# Fitting a minibinder to a thiamine-phosphate synthase

The surface this binder covers is a patch of strands and neighbouring loops, with a little helix at one edge, where small and nonpolar side chains mix with acidic ones. It belongs to a secondary thiamine-phosphate synthase enzyme from Erysipelotrichales, and the binder is a helical protein of 90 residues. All structures and outcomes here are model predictions, not experimental results.

Target sequence: MTEYRELTYETQAYNELIPIAEDIKKLVSECGIQQGIVYIITKHTTTGITVNENLECLKADILKRLGMIFPEEDDYYHARFLQSYGAMAGNPTGHLKAMITGNHAVFPIVNGSIMLGKAQEIYLAEFDGPQIRDVMISILGDN

Starting binder: SSELVKAQIAVLRLERKAESREELKAALAFFAAIFKRLSGEDPRAYYDRLMRSKTEEGRQFRAFLRHAFSHFAEYGFTEEEALDEFLSRL

Computed backbone of the complex, before any changes:
């Protein structure tokens, strides 16, 4: 049996890590599937889905280090070849940060619950906010 | 979050519901009115400053404009036309 749902988030910053694990737990507990797999997938090319610890200092380190890997002030082909100017120009760092972050997470469902490790949070990672973002949730399991 | 970010999100909600060129124009007109009120100075000078800014505020504003204009092409606007719909109201 396959269930499909979407969650919608209003992001508030240019780069932001939004904890979504509680929303996923609620969704899984409500679907009635006892044994299966949940797939959490971003719908956008400037957002990511990733798993890490929910600590403010670690979230700050993650965002800082991604910014060091992909500096805003570098020269990117993506920005050069768009016919757009200023606001309409593409966001090369947002795409590259999303690529390295990854677009999905996968977890087992056991006895009606998503199986997260004790220190695991699931993040929607925003790299081109503020924006209204959708997250796709696909559940494959028993009836 | 700032009043500007709240206005940005409100416009994006309006655009998600929009089903015509006229509704997209109306969403931009709504934002332009709020932007003018918040500028506290010449709104066009404020726009130019945000577009040049290397601060997080500038990056957020440019990201907002990219998202706000993302559906305009689907309704037959060029990038220039979409920007003119906003700038002409400042």
């Amino acid at each position: 049996m396959t269930e499909y749902r979407e969650l919608t988030y209003e992001t508030q910053a240019y780069n932001e890590l939004i904890p979504i694990a509680e929303d996923i737990k609620k969704l899984v507990s409500e679907c009635g599937i006892q044994q299966g797999i949940v797939y959490i997938i971003t719908k956008h090319t400037t957002t990511g889905i990733t798993v890490n610890e929910n600590l403010e200092c670690l979230k700050a380190d993650i965002l800082k280090r991604l910014g060091m890997i992909f500096p805003e002030e570098d020269d990117y082909y993506h920005a050069r070849f768009l016919q757009s100017y200023g606001a309409m120009a593409g966001n090369p760092t947002g795409h590259l940060k999303a690529m390295i972050t990854g677009n999905h997470a996968v977890f087992p469902i056991v006895n009606g619950s998503i199986m997260l490790g004790k220190a695991q949070e699931i993040y929607l990672a925003e790299f081109d906010g503020p924006q209204i973002r959708d997250v796709m949730i696909s559940i494959l399991g028993d009836n | 979050s700032s009043e500007l970010v709240k206005a940005q999100i409100a416009v994006l909600r309006l655009e998600r519901k929009a089903e015509s060129r006229e509704e997209l124009k109306a969403a931009l007109a709504f934002f332009a009115a709020i932007f003018k009120r918040l500028s506290g100075e010449d709104p066009r000078a404020y726009y130019d400053r945000l577009m040049r800014s290397k601060t997080e505020e500038g990056r957020q504003f440019r990201a907002f404009l990219r998202h706000a204009f993302s559906h305009f092409a689907e309704y037959g606007f060029t990038e220039e036309e979409a920007l003119d719909e906003f700038l002409s109201r400042l």

Each mutant makes one replacement in the template, meaning the best design so far.

## Helices 1 and 4 against the strands and loops

We begin with I9Y in binder helix 1, where the isoleucine rests against the target's E10, P130 and Q131. Compared with the template, the computed effect on binding is strongly negative. The mutant has no reliable bound pose, so its contacts are unknown, but the ring may be too bulky here.

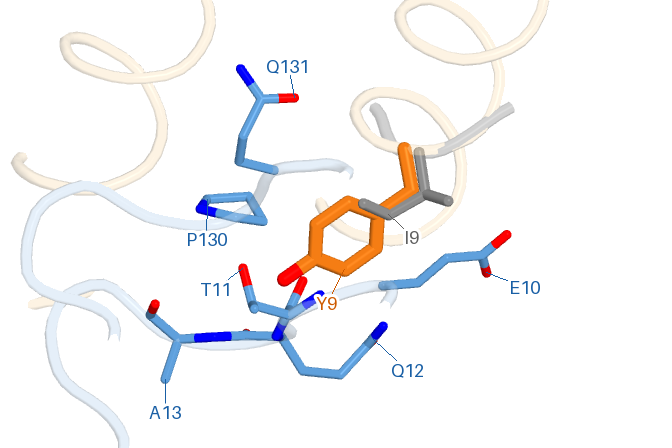
I9Y overlaid on the starting pose near target E10, P130 and Q131, with the old side chain gray, the new one orange and target residues blue. These views use one predicted model apiece and draw its polar contacts as dashes; the discussion ignores those that don't recur across predictions.

R66Q, in helix 4, replaces an arginine that touches the target's M88, G90 and N91 and forms a salt bridge with D128. It is predicted to reduce affinity. Glutamine still meets M88 and G90, but it is shorter and neutral, and the missing salt bridge probably explains much of the loss.

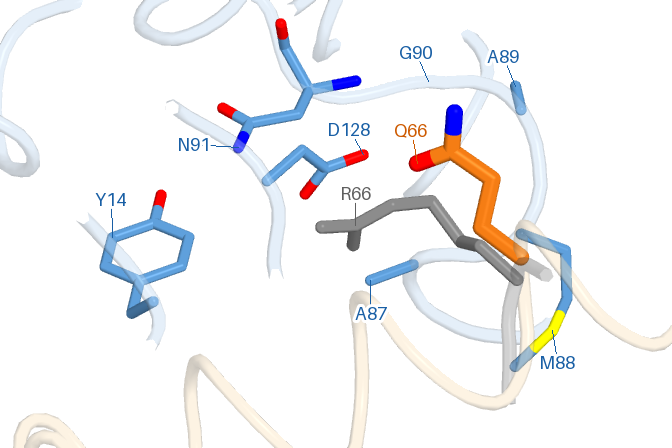
R66Q with target M88, G90, N91 and D128.

Back in helix 1, R13Y changes an arginine that pairs with the target's E10 and leans on I132. Modelled affinity comes out about even with the template. Tyrosine touches both partners and hydrogen-bonds to E10, which seems to substitute for the charge pair. The template keeps arginine.

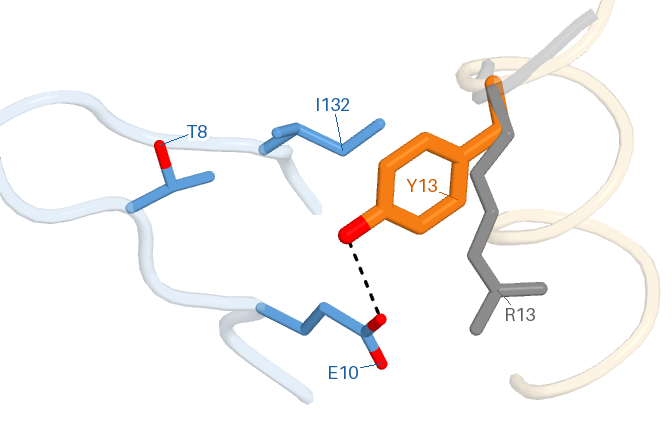
R13Y with target E10 and I132.

H67Y replaces a helix 4 histidine that hydrogen-bonds to the target's Q131 and to both the side chain and backbone of D128. The binder is expected to lose affinity. Tyrosine stays against Q131 and finds the backbone of I132, but the original hydrogen bonds vanish. The smaller histidine ring likely places its polar atoms better.

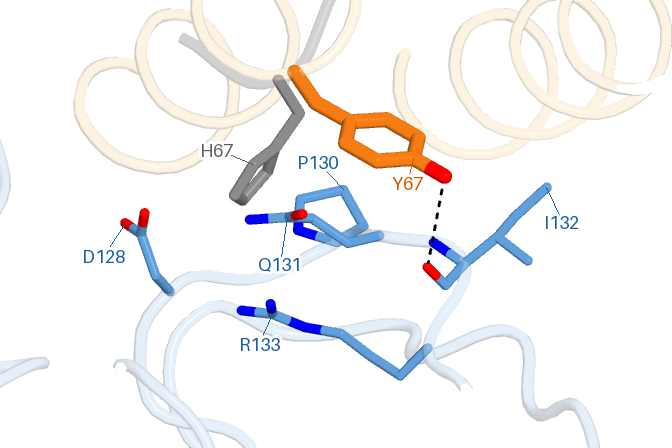
H67Y with target D128, Q131 and I132.

## Helices 4 and 5 along the loop edge

In helix 5, E79L replaces a glutamate that hydrogen-bonds to the target's S84 and touches M88. When it enters the template, predicted binding improves. Leucine lies against target Y85 and M88, and nearby contacts shift, with binder L65 reaching M88 and binder Q8 reaching P130. Removing a charge from beside these largely nonpolar residues may matter more than the new packing. E79L is carried forward.

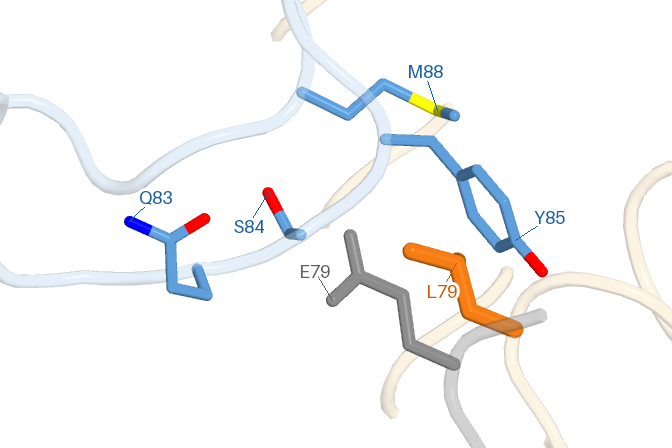
E79L with target S84, Y85 and M88.

R62K alters a helix 4 arginine whose only target partner is A87. The computed effect on binding is essentially flat. Lysine covers the same alanine, suggesting that either long side chain can do the job, and the template stays as it is.

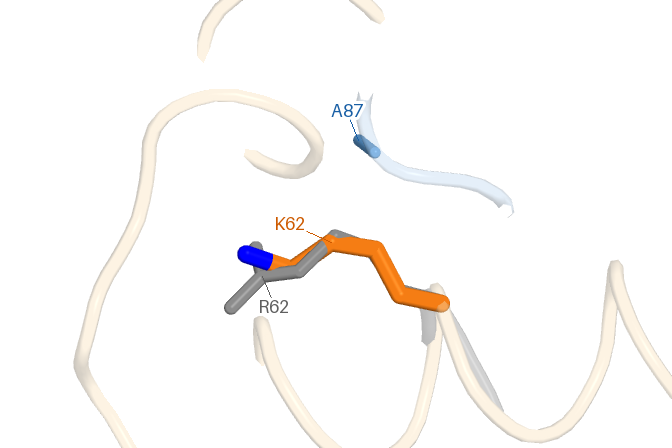
R62K with target A87.

L79N swaps the new leucine, which sits on the target's Y85 and M88, for a small polar residue. It is predicted to roughly preserve affinity, even though asparagine only grazes Y85. This suggests that the earlier gain owes more to losing glutamate than to adding a greasy side chain. Leucine remains in the template.

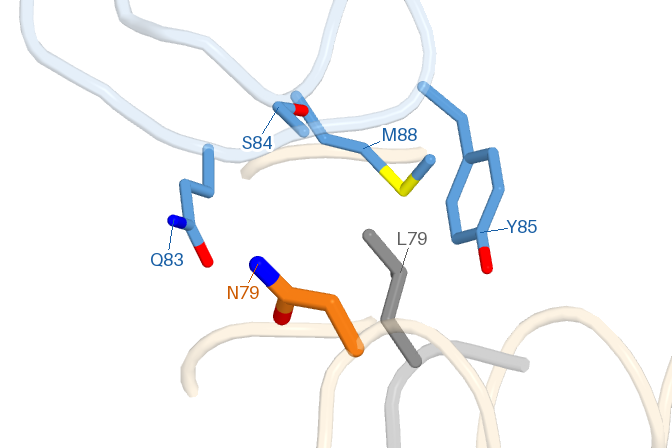
L79N with target Y85 and M88.

R59D reverses a charge in helix 4, where arginine lies against the target's Y14 and E72 and makes a salt bridge to E73. The variant's modelled affinity falls behind the template's. Aspartate keeps contact with Y14 but loses the salt bridge and sits close to E72, where the like charges probably repel.

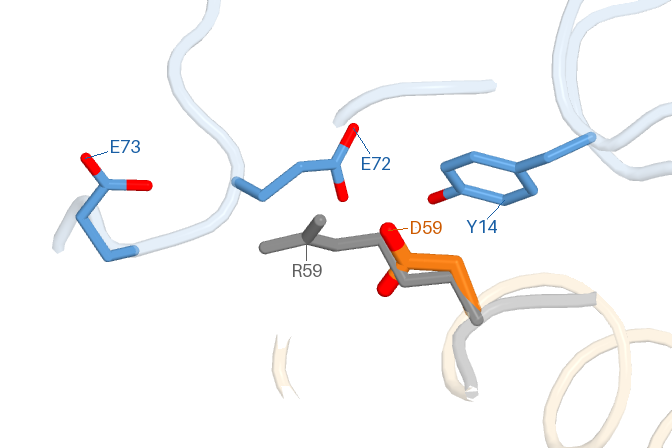
R59D with target Y14, E72 and E73.

R59Y puts an aromatic ring in place of that same arginine, beside the target's Y14, E72 and E73. Expected affinity is on a par with the template's. Tyrosine touches Y14 and E72 and hydrogen-bonds to E73, so a neutral hydrogen-bond donor can apparently stand in for the positive charge. Arginine is retained.

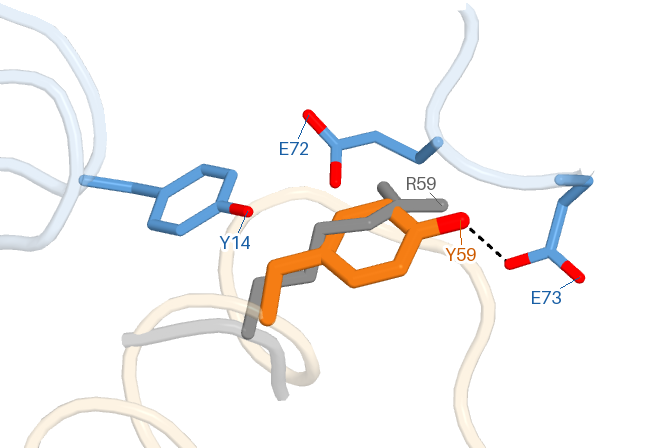
R59Y with target Y14, E72 and E73.

F69I trims a helix 4 phenylalanine that rests on the target's M88. Predicted binding holds steady. Isoleucine makes no lasting contact with the target, which suggests that the ring's contact contributes little. The template is unchanged.

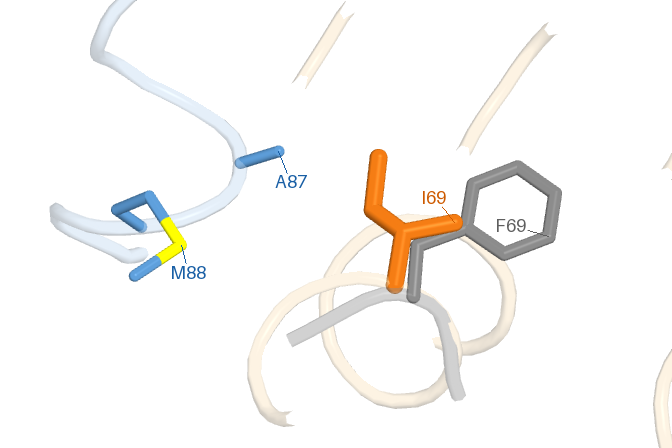
F69I with target A87 and M88.

## Around the target's P130

Q8M replaces a glutamine in binder helix 1 that touches the target's P130. Against the template, the computed effect on binding is positive. Methionine touches the same proline, and its nonpolar chain plausibly suits that ring better than an amide does. Binder E56 also gains a hydrogen bond to the backbone of target Y14 while binder Q60 loses one, so the cause may not be purely local. Q8M joins E79L in the template.

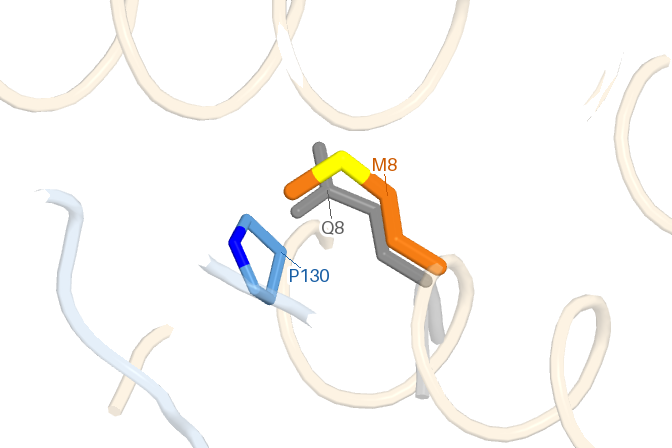
Q8M with target P130.

Q60Y changes a helix 4 glutamine that now hydrogen-bonds to the backbone of the target's Q12 and sits against Y14 and P130. It is predicted to weaken binding. Tyrosine keeps the packing but not the hydrogen bond, and binder E56 loses its bond to the Y14 backbone too. A slim polar side chain seems to fit this loop better.

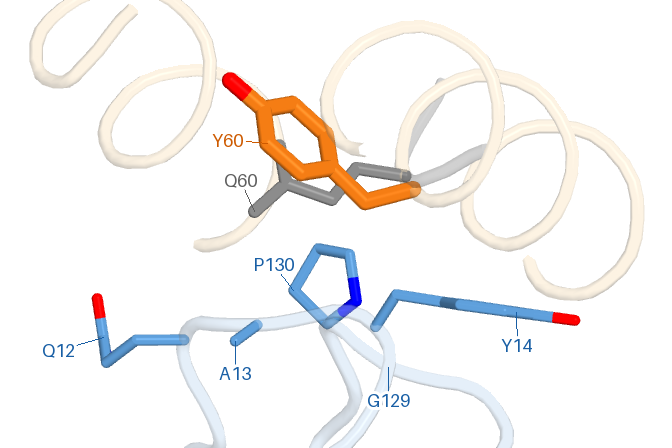
Q60Y with target Q12, Y14 and P130.

L12Q makes a helix 1 position polar where leucine lies on the target's Q131 and I132. Modelled affinity comes out behind the template's. The glutamine keeps both contacts and even adds hydrogen bonds to the backbone of target P130 and I132. Those bonds probably fail to repay the cost of taking an amide out of water and giving up leucine's nonpolar surface.

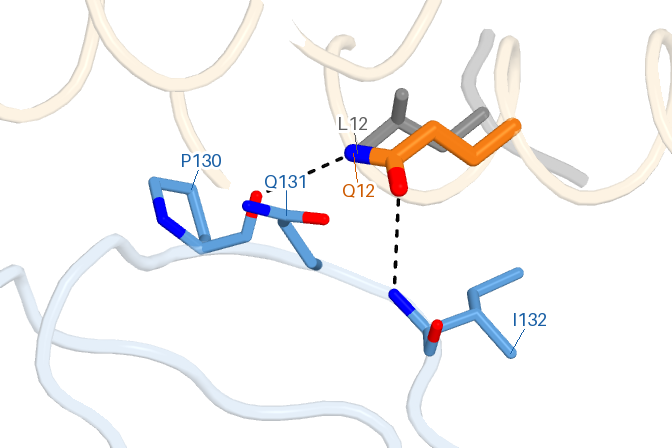
L12Q with target P130, Q131 and I132.

## Helices 3 to 5 and the facing loops

Y46M changes a tyrosine in binder helix 3 that has no steady contact with the target. The mutant is expected to match the template in affinity. Methionine makes no steady contact either, as suits a position outside the interface, and the replacement is not kept.

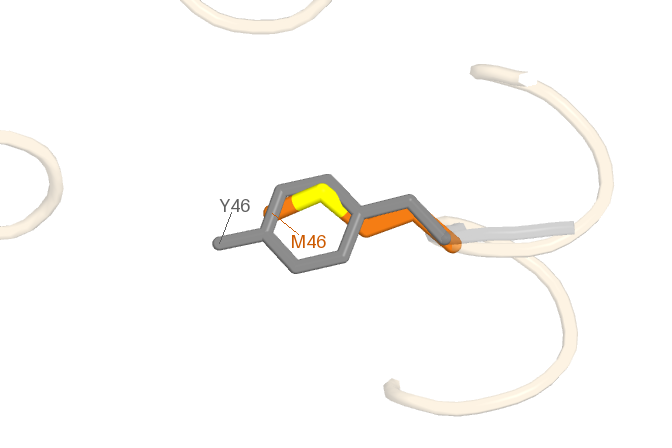
Y46M, with no target residue near enough to draw.

L79M returns to the helix 5 leucine on the target's Y85 and M88. Predicted binding stays about level. Methionine meets the same partners, and with leucine and asparagine faring alike, this position appears to accept quite different uncharged residues. The template keeps leucine.

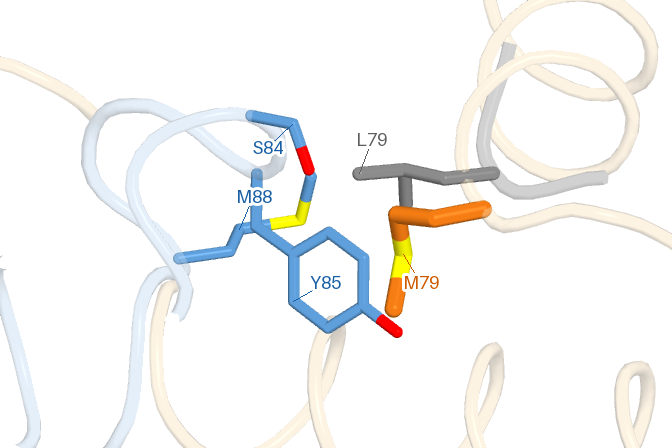
L79M with target Y85 and M88.

R66F replaces the arginine that, in this template, lies along the target's G90 and N91 and pairs with D128. The computed effect on binding is sharply negative. Phenylalanine touches only A89 and offers the aspartate neither a charge nor a hydrogen-bond donor. Together with R66Q, this points to the salt bridge as an anchor.

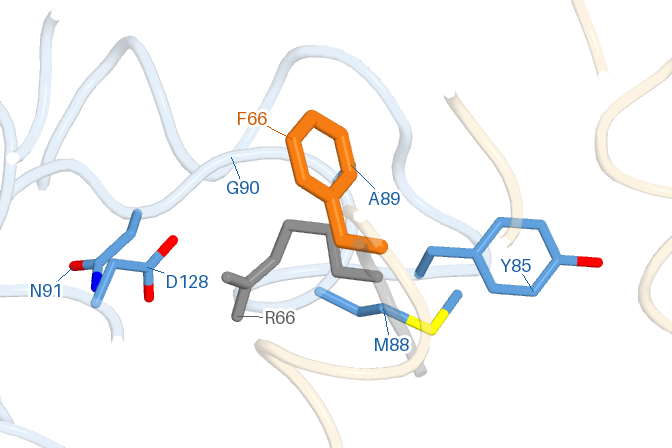
R66F with target A89, G90, N91 and D128.

L65R puts a charge in helix 4 where leucine rests on the target's M88. It is predicted to lower affinity relative to the template. Arginine finds no stable partner on the target. Since F69I gives up an M88 contact with no predicted cost, the trouble may also lie in placing a charge among nonpolar neighbours.

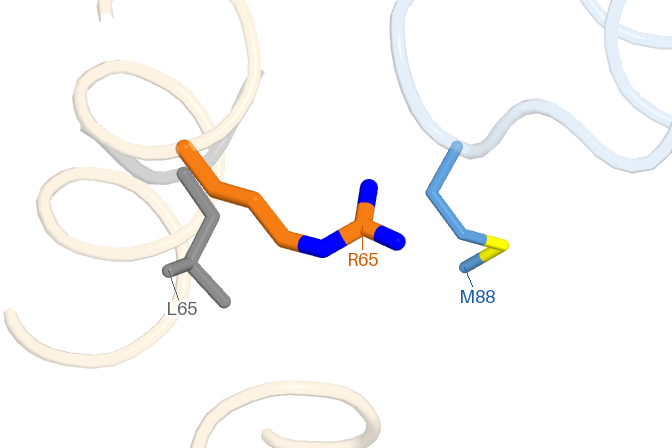
L65R with target M88.

R59E replaces the arginine that touches the target's Y14 and now forms salt bridges with both E72 and E73. Modelled affinity comes out far behind the template's. Glutamate still touches Y14, but loses the salt bridges and brings a negative charge close to E72. As with aspartate, attraction has likely turned into repulsion.

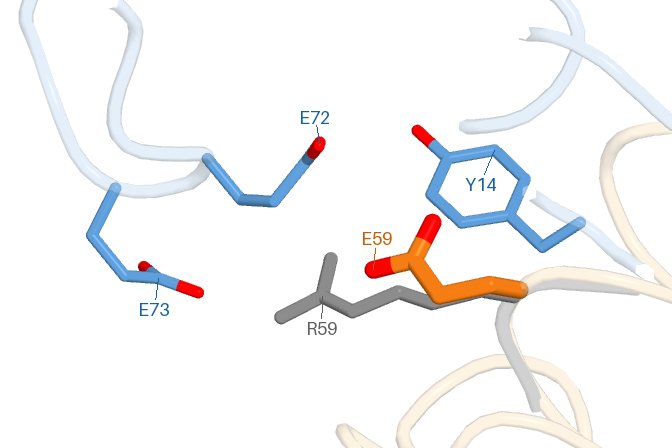
R59E with target Y14, E72 and E73.

## The interface as a whole

The best design carries Q8M and E79L. It is predicted to bind far better than the starting binder, and its interface is modelled with confidence.

Final binder: SSELVKAMIAVLRLERKAESREELKAALAFFAAIFKRLSGEDPRAYYDRLMRSKTEEGRQFRAFLRHAFSHFAEYGFTLEEALDEFLSRL

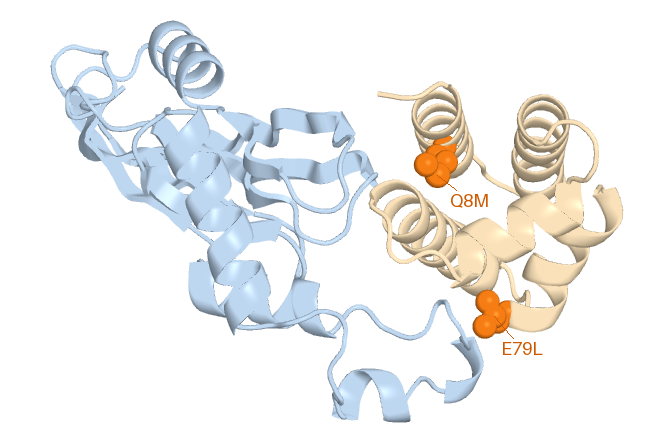
The final complex, with the target pale blue, the binder pale orange and the side chains that differ from the start as orange spheres.

The predictions favor a binder that answers this target's acidic residues. Binder position 66 does best with arginine facing target D128, supported by the hydrogen bonds of binder H67. Position 59 takes arginine or tyrosine beside target E72 and E73, and position 13 takes either beside target E10. Glutamine at binder position 60 suits the backbone of the target's Q12 loop.

Elsewhere they favor nonpolar side chains of moderate size: binder M8, I9 and L12 over the target's stretch from P130 to I132, and binder L65 on target M88. Position 79 does better uncharged, while positions 46, 62 and 69 tolerate the replacements tried.

The choices to avoid, by these predictions, are acids at binder positions 59 and 79, tyrosine at 9, 60 or 67, glutamine at 12, arginine at 65, and giving up the arginine at 66.